The target is a carrier domain-containing protein from an unclassified Mycobacterium.

Target sequence: MDDTSAFVRDTIASYLKIPVTHVTPEKNLDELGMDSLGALEMILTCEEKYGFSLNLDSEEVEIITVADAIGYVSKRVMAATDTA

Starting binder sequence: SVLPELERILLRLMRRHPKFRRRAMRIIEDFFAEHFPEVLEELRRKSPEEAASFAFRFIERERGRGGYSESEIERGERFLRLLVRKFERADRAQ

The predicted pose of the binder on its target:
Amino acid sequence: MDDTSAFVRDTIASYLKIPVTHVTPEKNLDELGMDSLGALEMILTCEEKYGFSLNLDSEEVEIITVADAIGYVSKRVMAATDTA
Amino acid sequence: SVLPELERILLRLMRRHPKFRRRAMRIIEDFFAEHFPEVLEELRRKSPEEAASFAFRFIERERGRGGYSESEIERGERFLRLLVRKFERADRAQ
């Protein structure tokens, strides 16, 4: 199962107080109403769930869509798993 | 209010890790552009440390003043709490 995709979408939907069915991969995060507080909450929530740090020093891929957010988190989860 | 203690923590973390300074400044600027745009230019003229202090003191000063709704001030406080938590986690990962 794509647990990361579901978790990221659920986290975004919860913050925005909209149905998760509206948080589809192609949606633009800014247009959904996502802001810096929401981004910070998503990062911290993902760090707690997956037990890794989303390092602030790393070069960040530009995150525009829900799919971009999912890809970013998935990449970090895979990197943490590979180095364990 | 816990904001003065949180301010001291963030400033200490920024001093301990100079690389946090630019990152913290950018995150603060983005939040203020989104939610308190009328003070953004003043914020942008400050050093990272001064901008962090400004953010904490602005939210503390505006609480209860009626210029911003209770929900806007609560959002600001939550942002500042999460900001400090994020940098605390980054500090521990060093």

All structures and changes in binding described here were predicted, not measured.

The first mutant was R23I+H35Y+L82R. In the starting binder, R23 formed a salt bridge with target E60 and a hydrogen bond to the L56 backbone, H35 hydrogen-bonded to target D35, and L82 lay against target L40, E41 and L44. The mutant scored far below the start, which remained the baseline. It could not be placed reliably on the target. Losing polar partners while putting a charge beside two leucines was a plausible cause, although the three effects could not be separated.

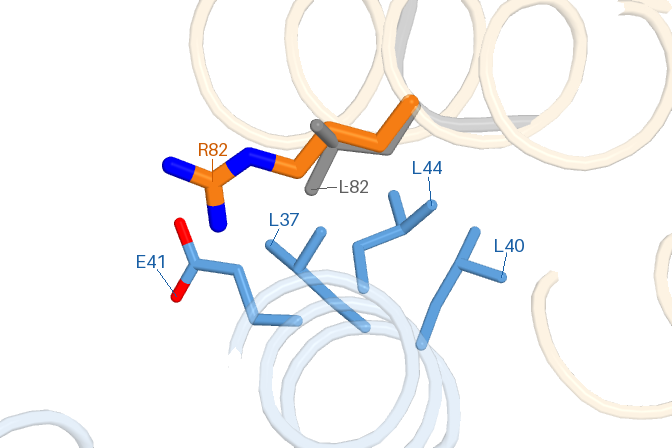
L82R overlaid on the baseline pose near target L37, L40, E41 and L44, with the old side chain gray, the new one orange and target residues blue. Here and below, any dashes link polar atoms that lie close in one sampled model; only those that persist from model to model count as bonds in the text.

D30P replaced an aspartate in binder helix 2 that only grazed target S36. This mutation was expected to enhance affinity, and it entered the baseline. Proline likewise only grazed S36, and binder R23 lost its packing against L56, so the contacts did not explain the gain. Removing a negative charge near an acidic target may have helped.

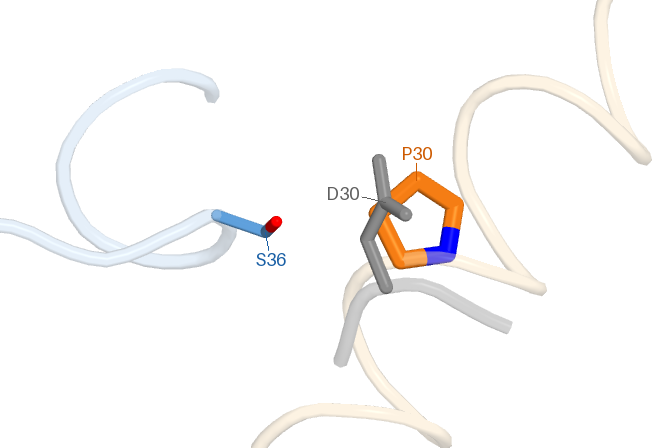
D30P beside target S36.

In I27V+L82P+L83F, the original I27 touched target L56, L82 met L40, E41 and L44, and L83 brushed L40. The combination was predicted to destabilize the complex severely, and no dependable binding mode emerged. Proline may have disrupted binder helix 5, though either accompanying mutation could have contributed.

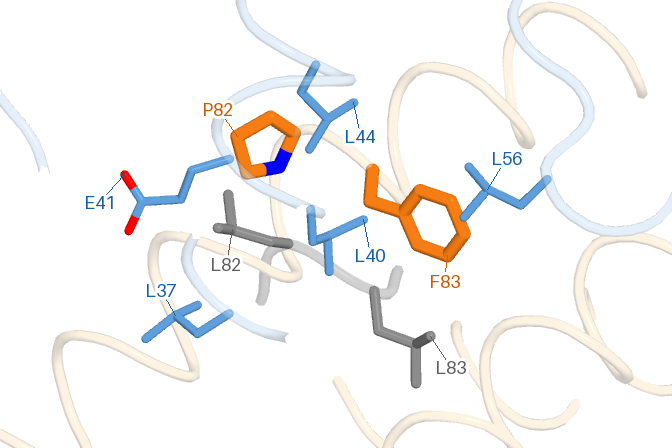
L82P and L83F overlaid on the baseline pose near target L37, L40, E41, L44 and L56.

R78N altered a helix 5 arginine that formed a salt bridge with target E41. Predicted affinity fell sharply. The asparagine made no lasting contact with the target, presumably because it lacked both the reach and the charge to pair with the glutamate.

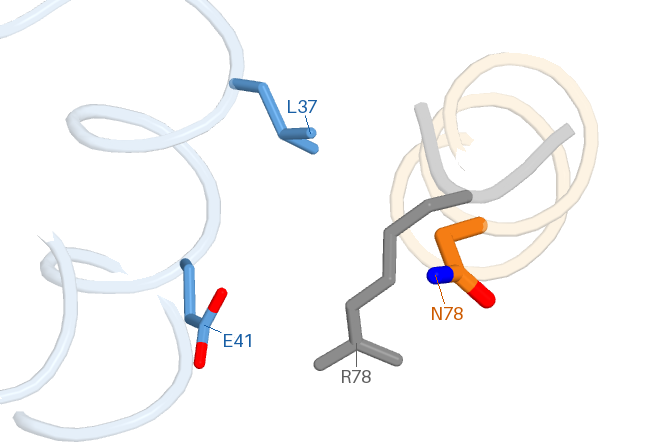
R78N near target L37 and E41.

Next came E34R+L82V+K86F. Binder E34 hydrogen-bonded to target S36 but sat close to the like-charged D35, and L82 touched L40, E41 and L44. K86 lay along target L40, I43 and L44, with a salt bridge to E47 and a hydrogen bond to the L54 backbone. The mutant scored above the baseline and replaced it. R34 now paired with target D30 and rested against G33, V82 touched L37, L40 and E41, and F86 nestled among L40, L44, L54 and L56. Binder K19 also gained a salt bridge to D57, and F20 reached L56. Relieving repulsion and covering a leucine patch with an aromatic ring both made chemical sense, but this mutant alone could not apportion the credit.

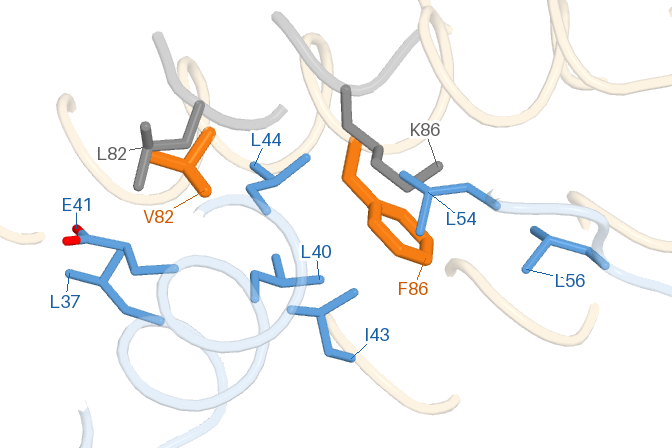
K86F and L82V with target L37, L40, E41, I43, L44, L54 and L56.

A93L enlarged an alanine near the binder's C-terminus that rested against target L54. It was expected to reduce affinity greatly. The leucine met S53 instead, while binder F86 lost L56 and R23 lost its salt bridge to E60. The larger side chain apparently did not fit against L54 and disturbed contacts elsewhere.

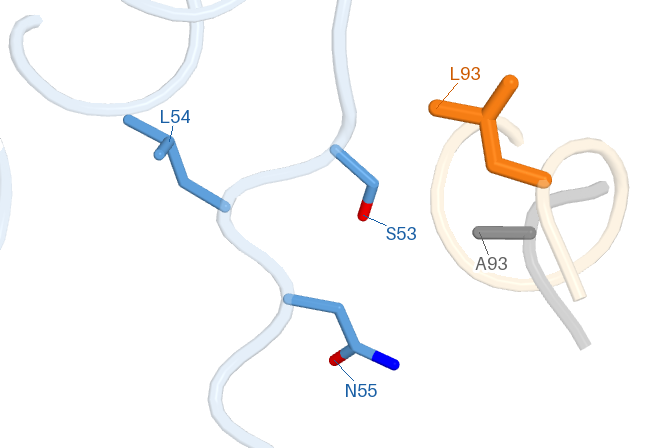
A93L near target S53, L54 and N55.

R23Q changed the binder arginine that lay against target L56 and paired with E60. This mutant scored below the baseline. Glutamine still touched L56 and hydrogen-bonded to its backbone, but that evidently did not make up for the lost charge pair.

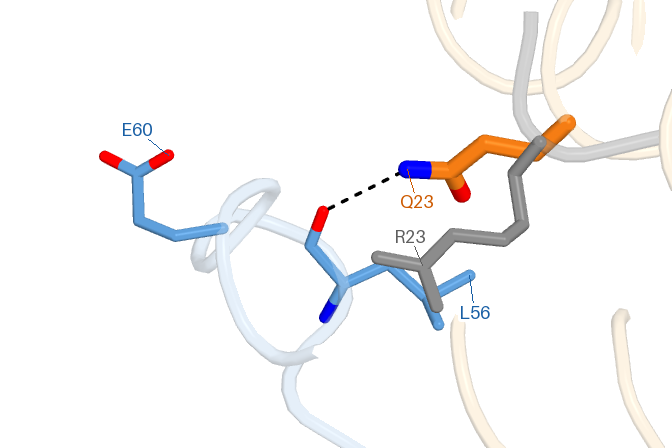
R23Q with target L56 and E60.

R23Q+R81A+A93L combined the changes at binder R23, the partner of E60, and A93, the neighbor of L54, with one at R81, which had no persistent target contact. A large destabilization of the complex was predicted. Q23 again lacked the salt bridge, L93 again moved to S53, and A81 stayed clear of the target. The two previously unfavorable mutations could account for the result, leaving the effect of R81A unknown.

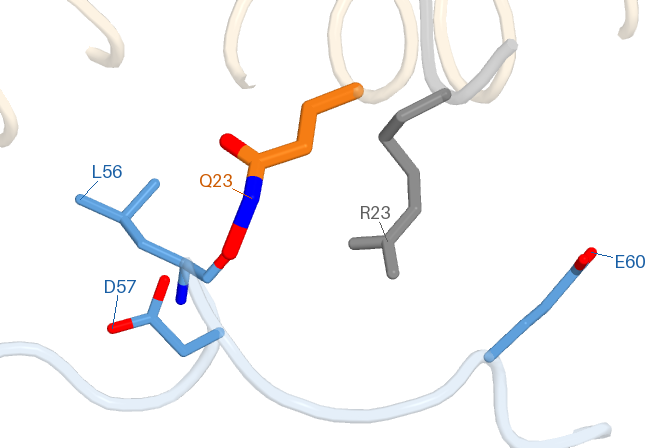
R23Q with target L56, D57 and E60.

In I27R+R34E+A93L, the outgoing I27 touched target L40 and hydrogen-bonded to S36 through its backbone, R34 paired with target D30, and A93 met L54. The mutant fell far below the baseline. Its pose shifted, with R27 forming a salt bridge to D57 as binder K19 lost its own, and E34 returning to S36 and the like-charged D35. Renewed repulsion may have mattered, but A93L had already caused a large drop by itself.

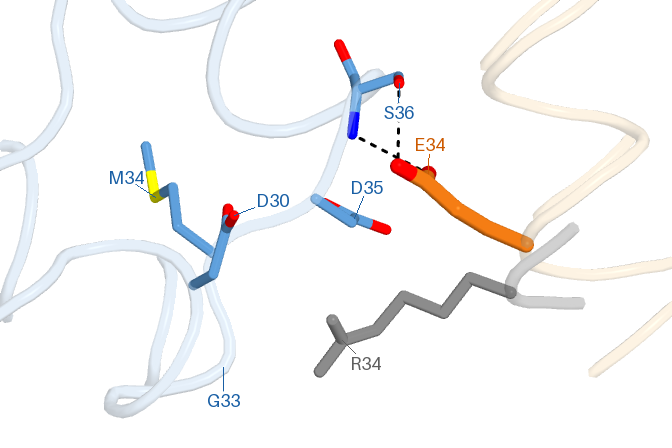
R34E with target D30, G33, M34, D35 and S36.

F86K restored the original lysine where the binder's phenylalanine contacted target L40, L44, L54 and L56. This reversal was expected to reduce affinity markedly, and the mutant had no well-defined pose. As a single change, it showed that the baseline depended on F86, probably because a nonpolar ring suited the leucine patch better than a flexible, charged chain.

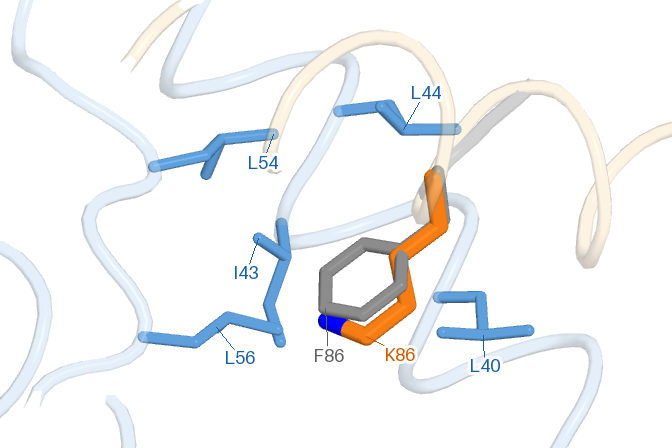
F86K overlaid on the baseline pose near target L40, I43, L44, L54 and L56.

R89F exchanged a helix 5 arginine that lay against target L44 and L54 and formed a salt bridge with E47. The substitution was predicted to destabilize the complex strongly. Phenylalanine kept both leucine contacts but could not pair with E47, and neighboring F86 lost L44. This edge of the patch seemed to need both arginine's aliphatic stem and its charged tip.

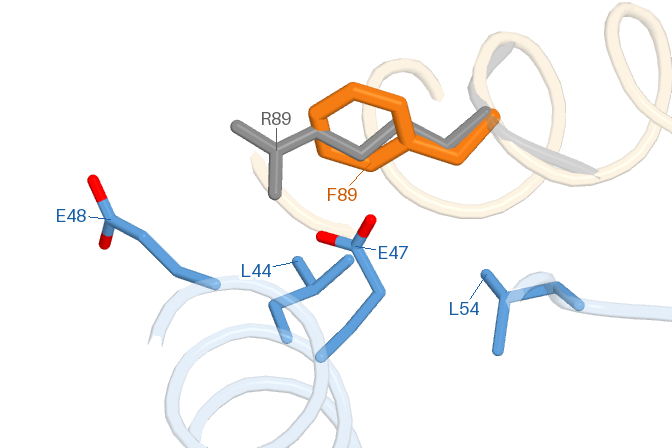
R89F with target L44, E47, E48 and L54.

A90G removed a binder methyl group that touched target L56. The mutant scored below the baseline. Glycine only skimmed L54 and L56, so a small hydrophobic contact was largely lost, and its flexibility may also have loosened the helix.

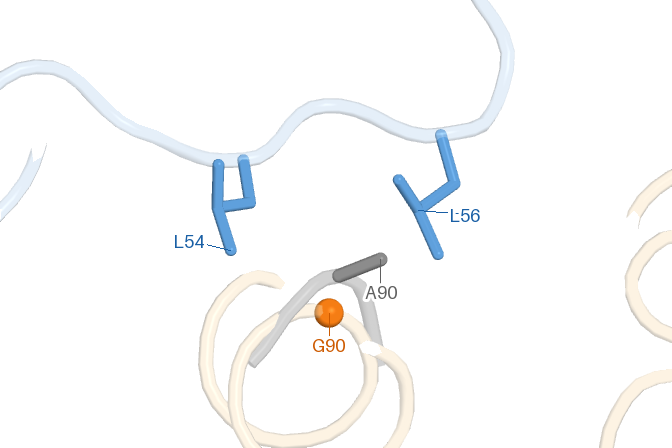
A90G beside target L54 and L56.

P30T+F86N+A93G changed binder P30, which grazed S36, along with F86 in the leucine patch and A93 beside L54. Expected affinity dropped steeply. The binder took up a different pose, with T30 against L44, N86 hydrogen-bonded to S36 near L37 and L40, and G93 out of contact. Removing two nonpolar anchors from helix 5 probably let it settle elsewhere.

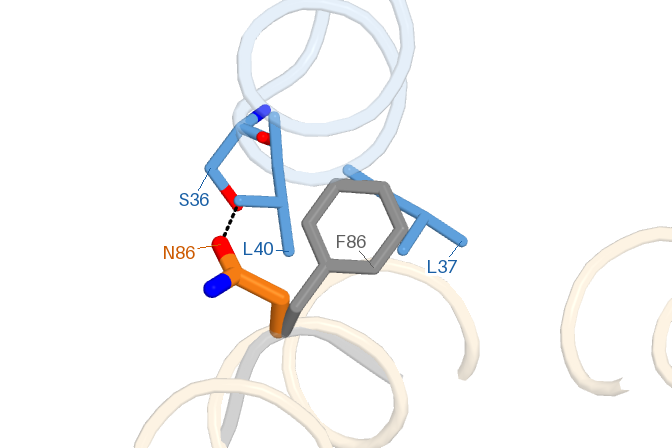
F86N near target S36, L37 and L40, with the old binder overlaid on the new pose.

F86M+R89A+A90G altered three nearby binder residues that together covered target L40, L44, L54 and L56 and supplied the salt bridge to E47. The mutant scored far below the baseline, and its position on the target was uncertain. Methionine was not tested alone, and the trimming at 89 and 90 might have been enough to cause the loss.

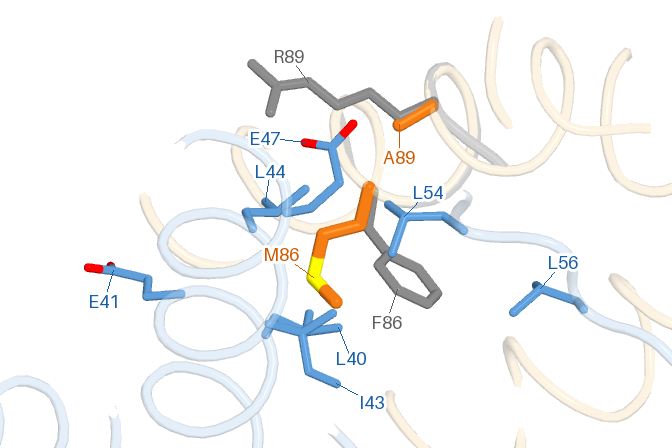
F86M and R89A overlaid on the baseline pose near target L40, E41, I43, L44, E47, L54 and L56.

L83S put a small polar residue in place of a binder leucine that touched target L40. Predicted affinity was essentially unchanged, and the baseline was kept. Serine made only glancing contact with L40, while binder F86 gained I43 and R26 lay against E60. The leucine's contact was apparently dispensable, or offset by these adjustments.

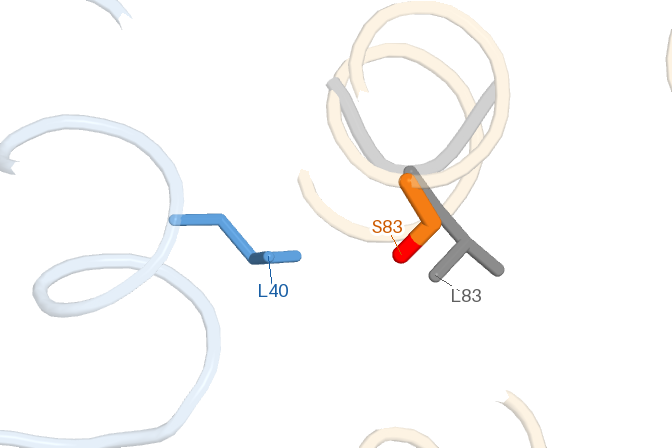
L83S beside target L40.

R23K+F86Y+R89M involved the binder arginines paired with E60 and E47 and the phenylalanine among the target's leucines. These changes were predicted to destabilize the complex substantially. K23 touched L56 but, despite its charge, made no salt bridge to E60. Y86 met L40, I43 and L56 without L44 or L54, and M89 only brushed L44 and E47. The loss of both charge pairs and the altered ring packing could each have contributed.

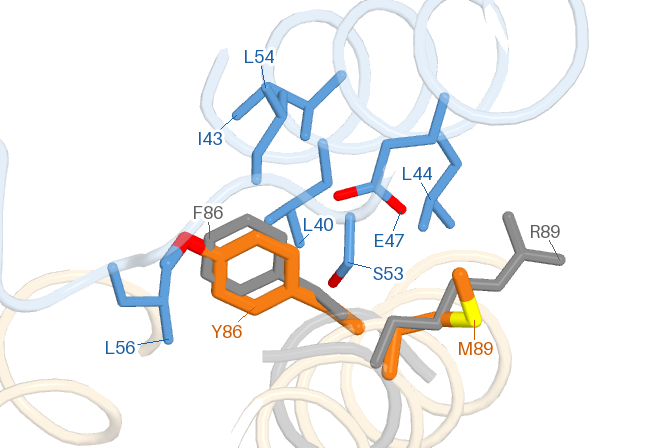
F86Y and R89M with target L40, I43, L44, E47, S53, L54 and L56.

F20Y+F31N+F86W replaced three binder phenylalanines: F20 against target L56, F31 against S36 and L37, and F86 in the leucine patch. The mutant scored far below the baseline and yielded no trustworthy pose. Added polarity at 20 and 31 or extra bulk at 86 may have spoiled the fit, but none was tested in isolation.

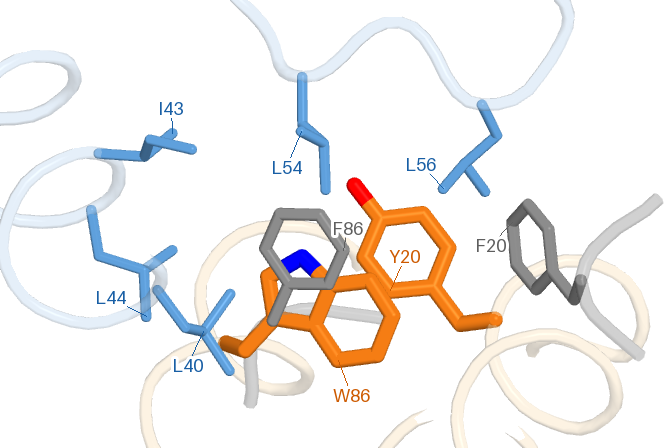
F86W and F20Y overlaid on the baseline pose near target L40, I43, L44, L54 and L56.

The best design overall carried D30P+E34R+L82V+K86F. It scored far above the start, and its interface was predicted with confidence.

Final binder sequence: SVLPELERILLRLMRRHPKFRRRAMRIIEPFFARHFPEVLEELRRKSPEEAASFAFRFIERERGRGGYSESEIERGERFLRVLVRFFERADRAQ

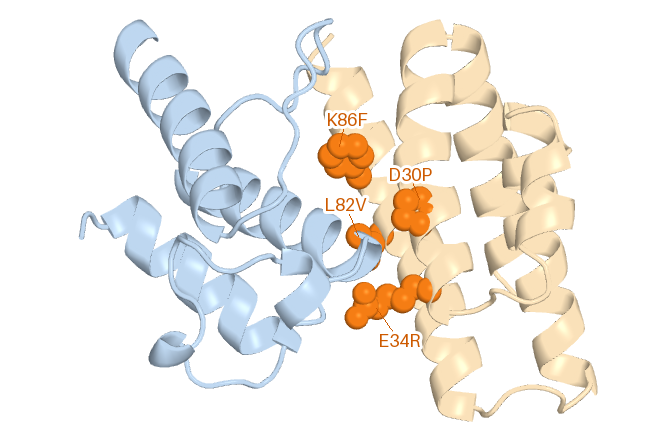
The whole final complex, with the target pale blue, the binder pale orange and side chains that differ from the start as orange spheres.

On this target, the predictions favored nonpolar cover for L37, L40, L44, L54 and L56, bordered by positive charges for the surrounding acids. Binder F86 formed the center, with F20, I27, F31, F79 and V82 extending the hydrophobic surface, while position 83 tolerated serine. Alanine was preferred to glycine at 90 and to leucine at 93. Around this core, single mutations supported arginine at binder positions 78, 89 and 23, facing target E41, E47 and E60, with the larger penalties at 78 and 89. R34 opposite target D30, like V82, belonged to a favorable combination but was never tested alone. The predictions argued against lysine at 86, added bulk at 93 and neutral replacements for the three tested arginines, and, more tentatively, against acidic side chains near target D35 and S36.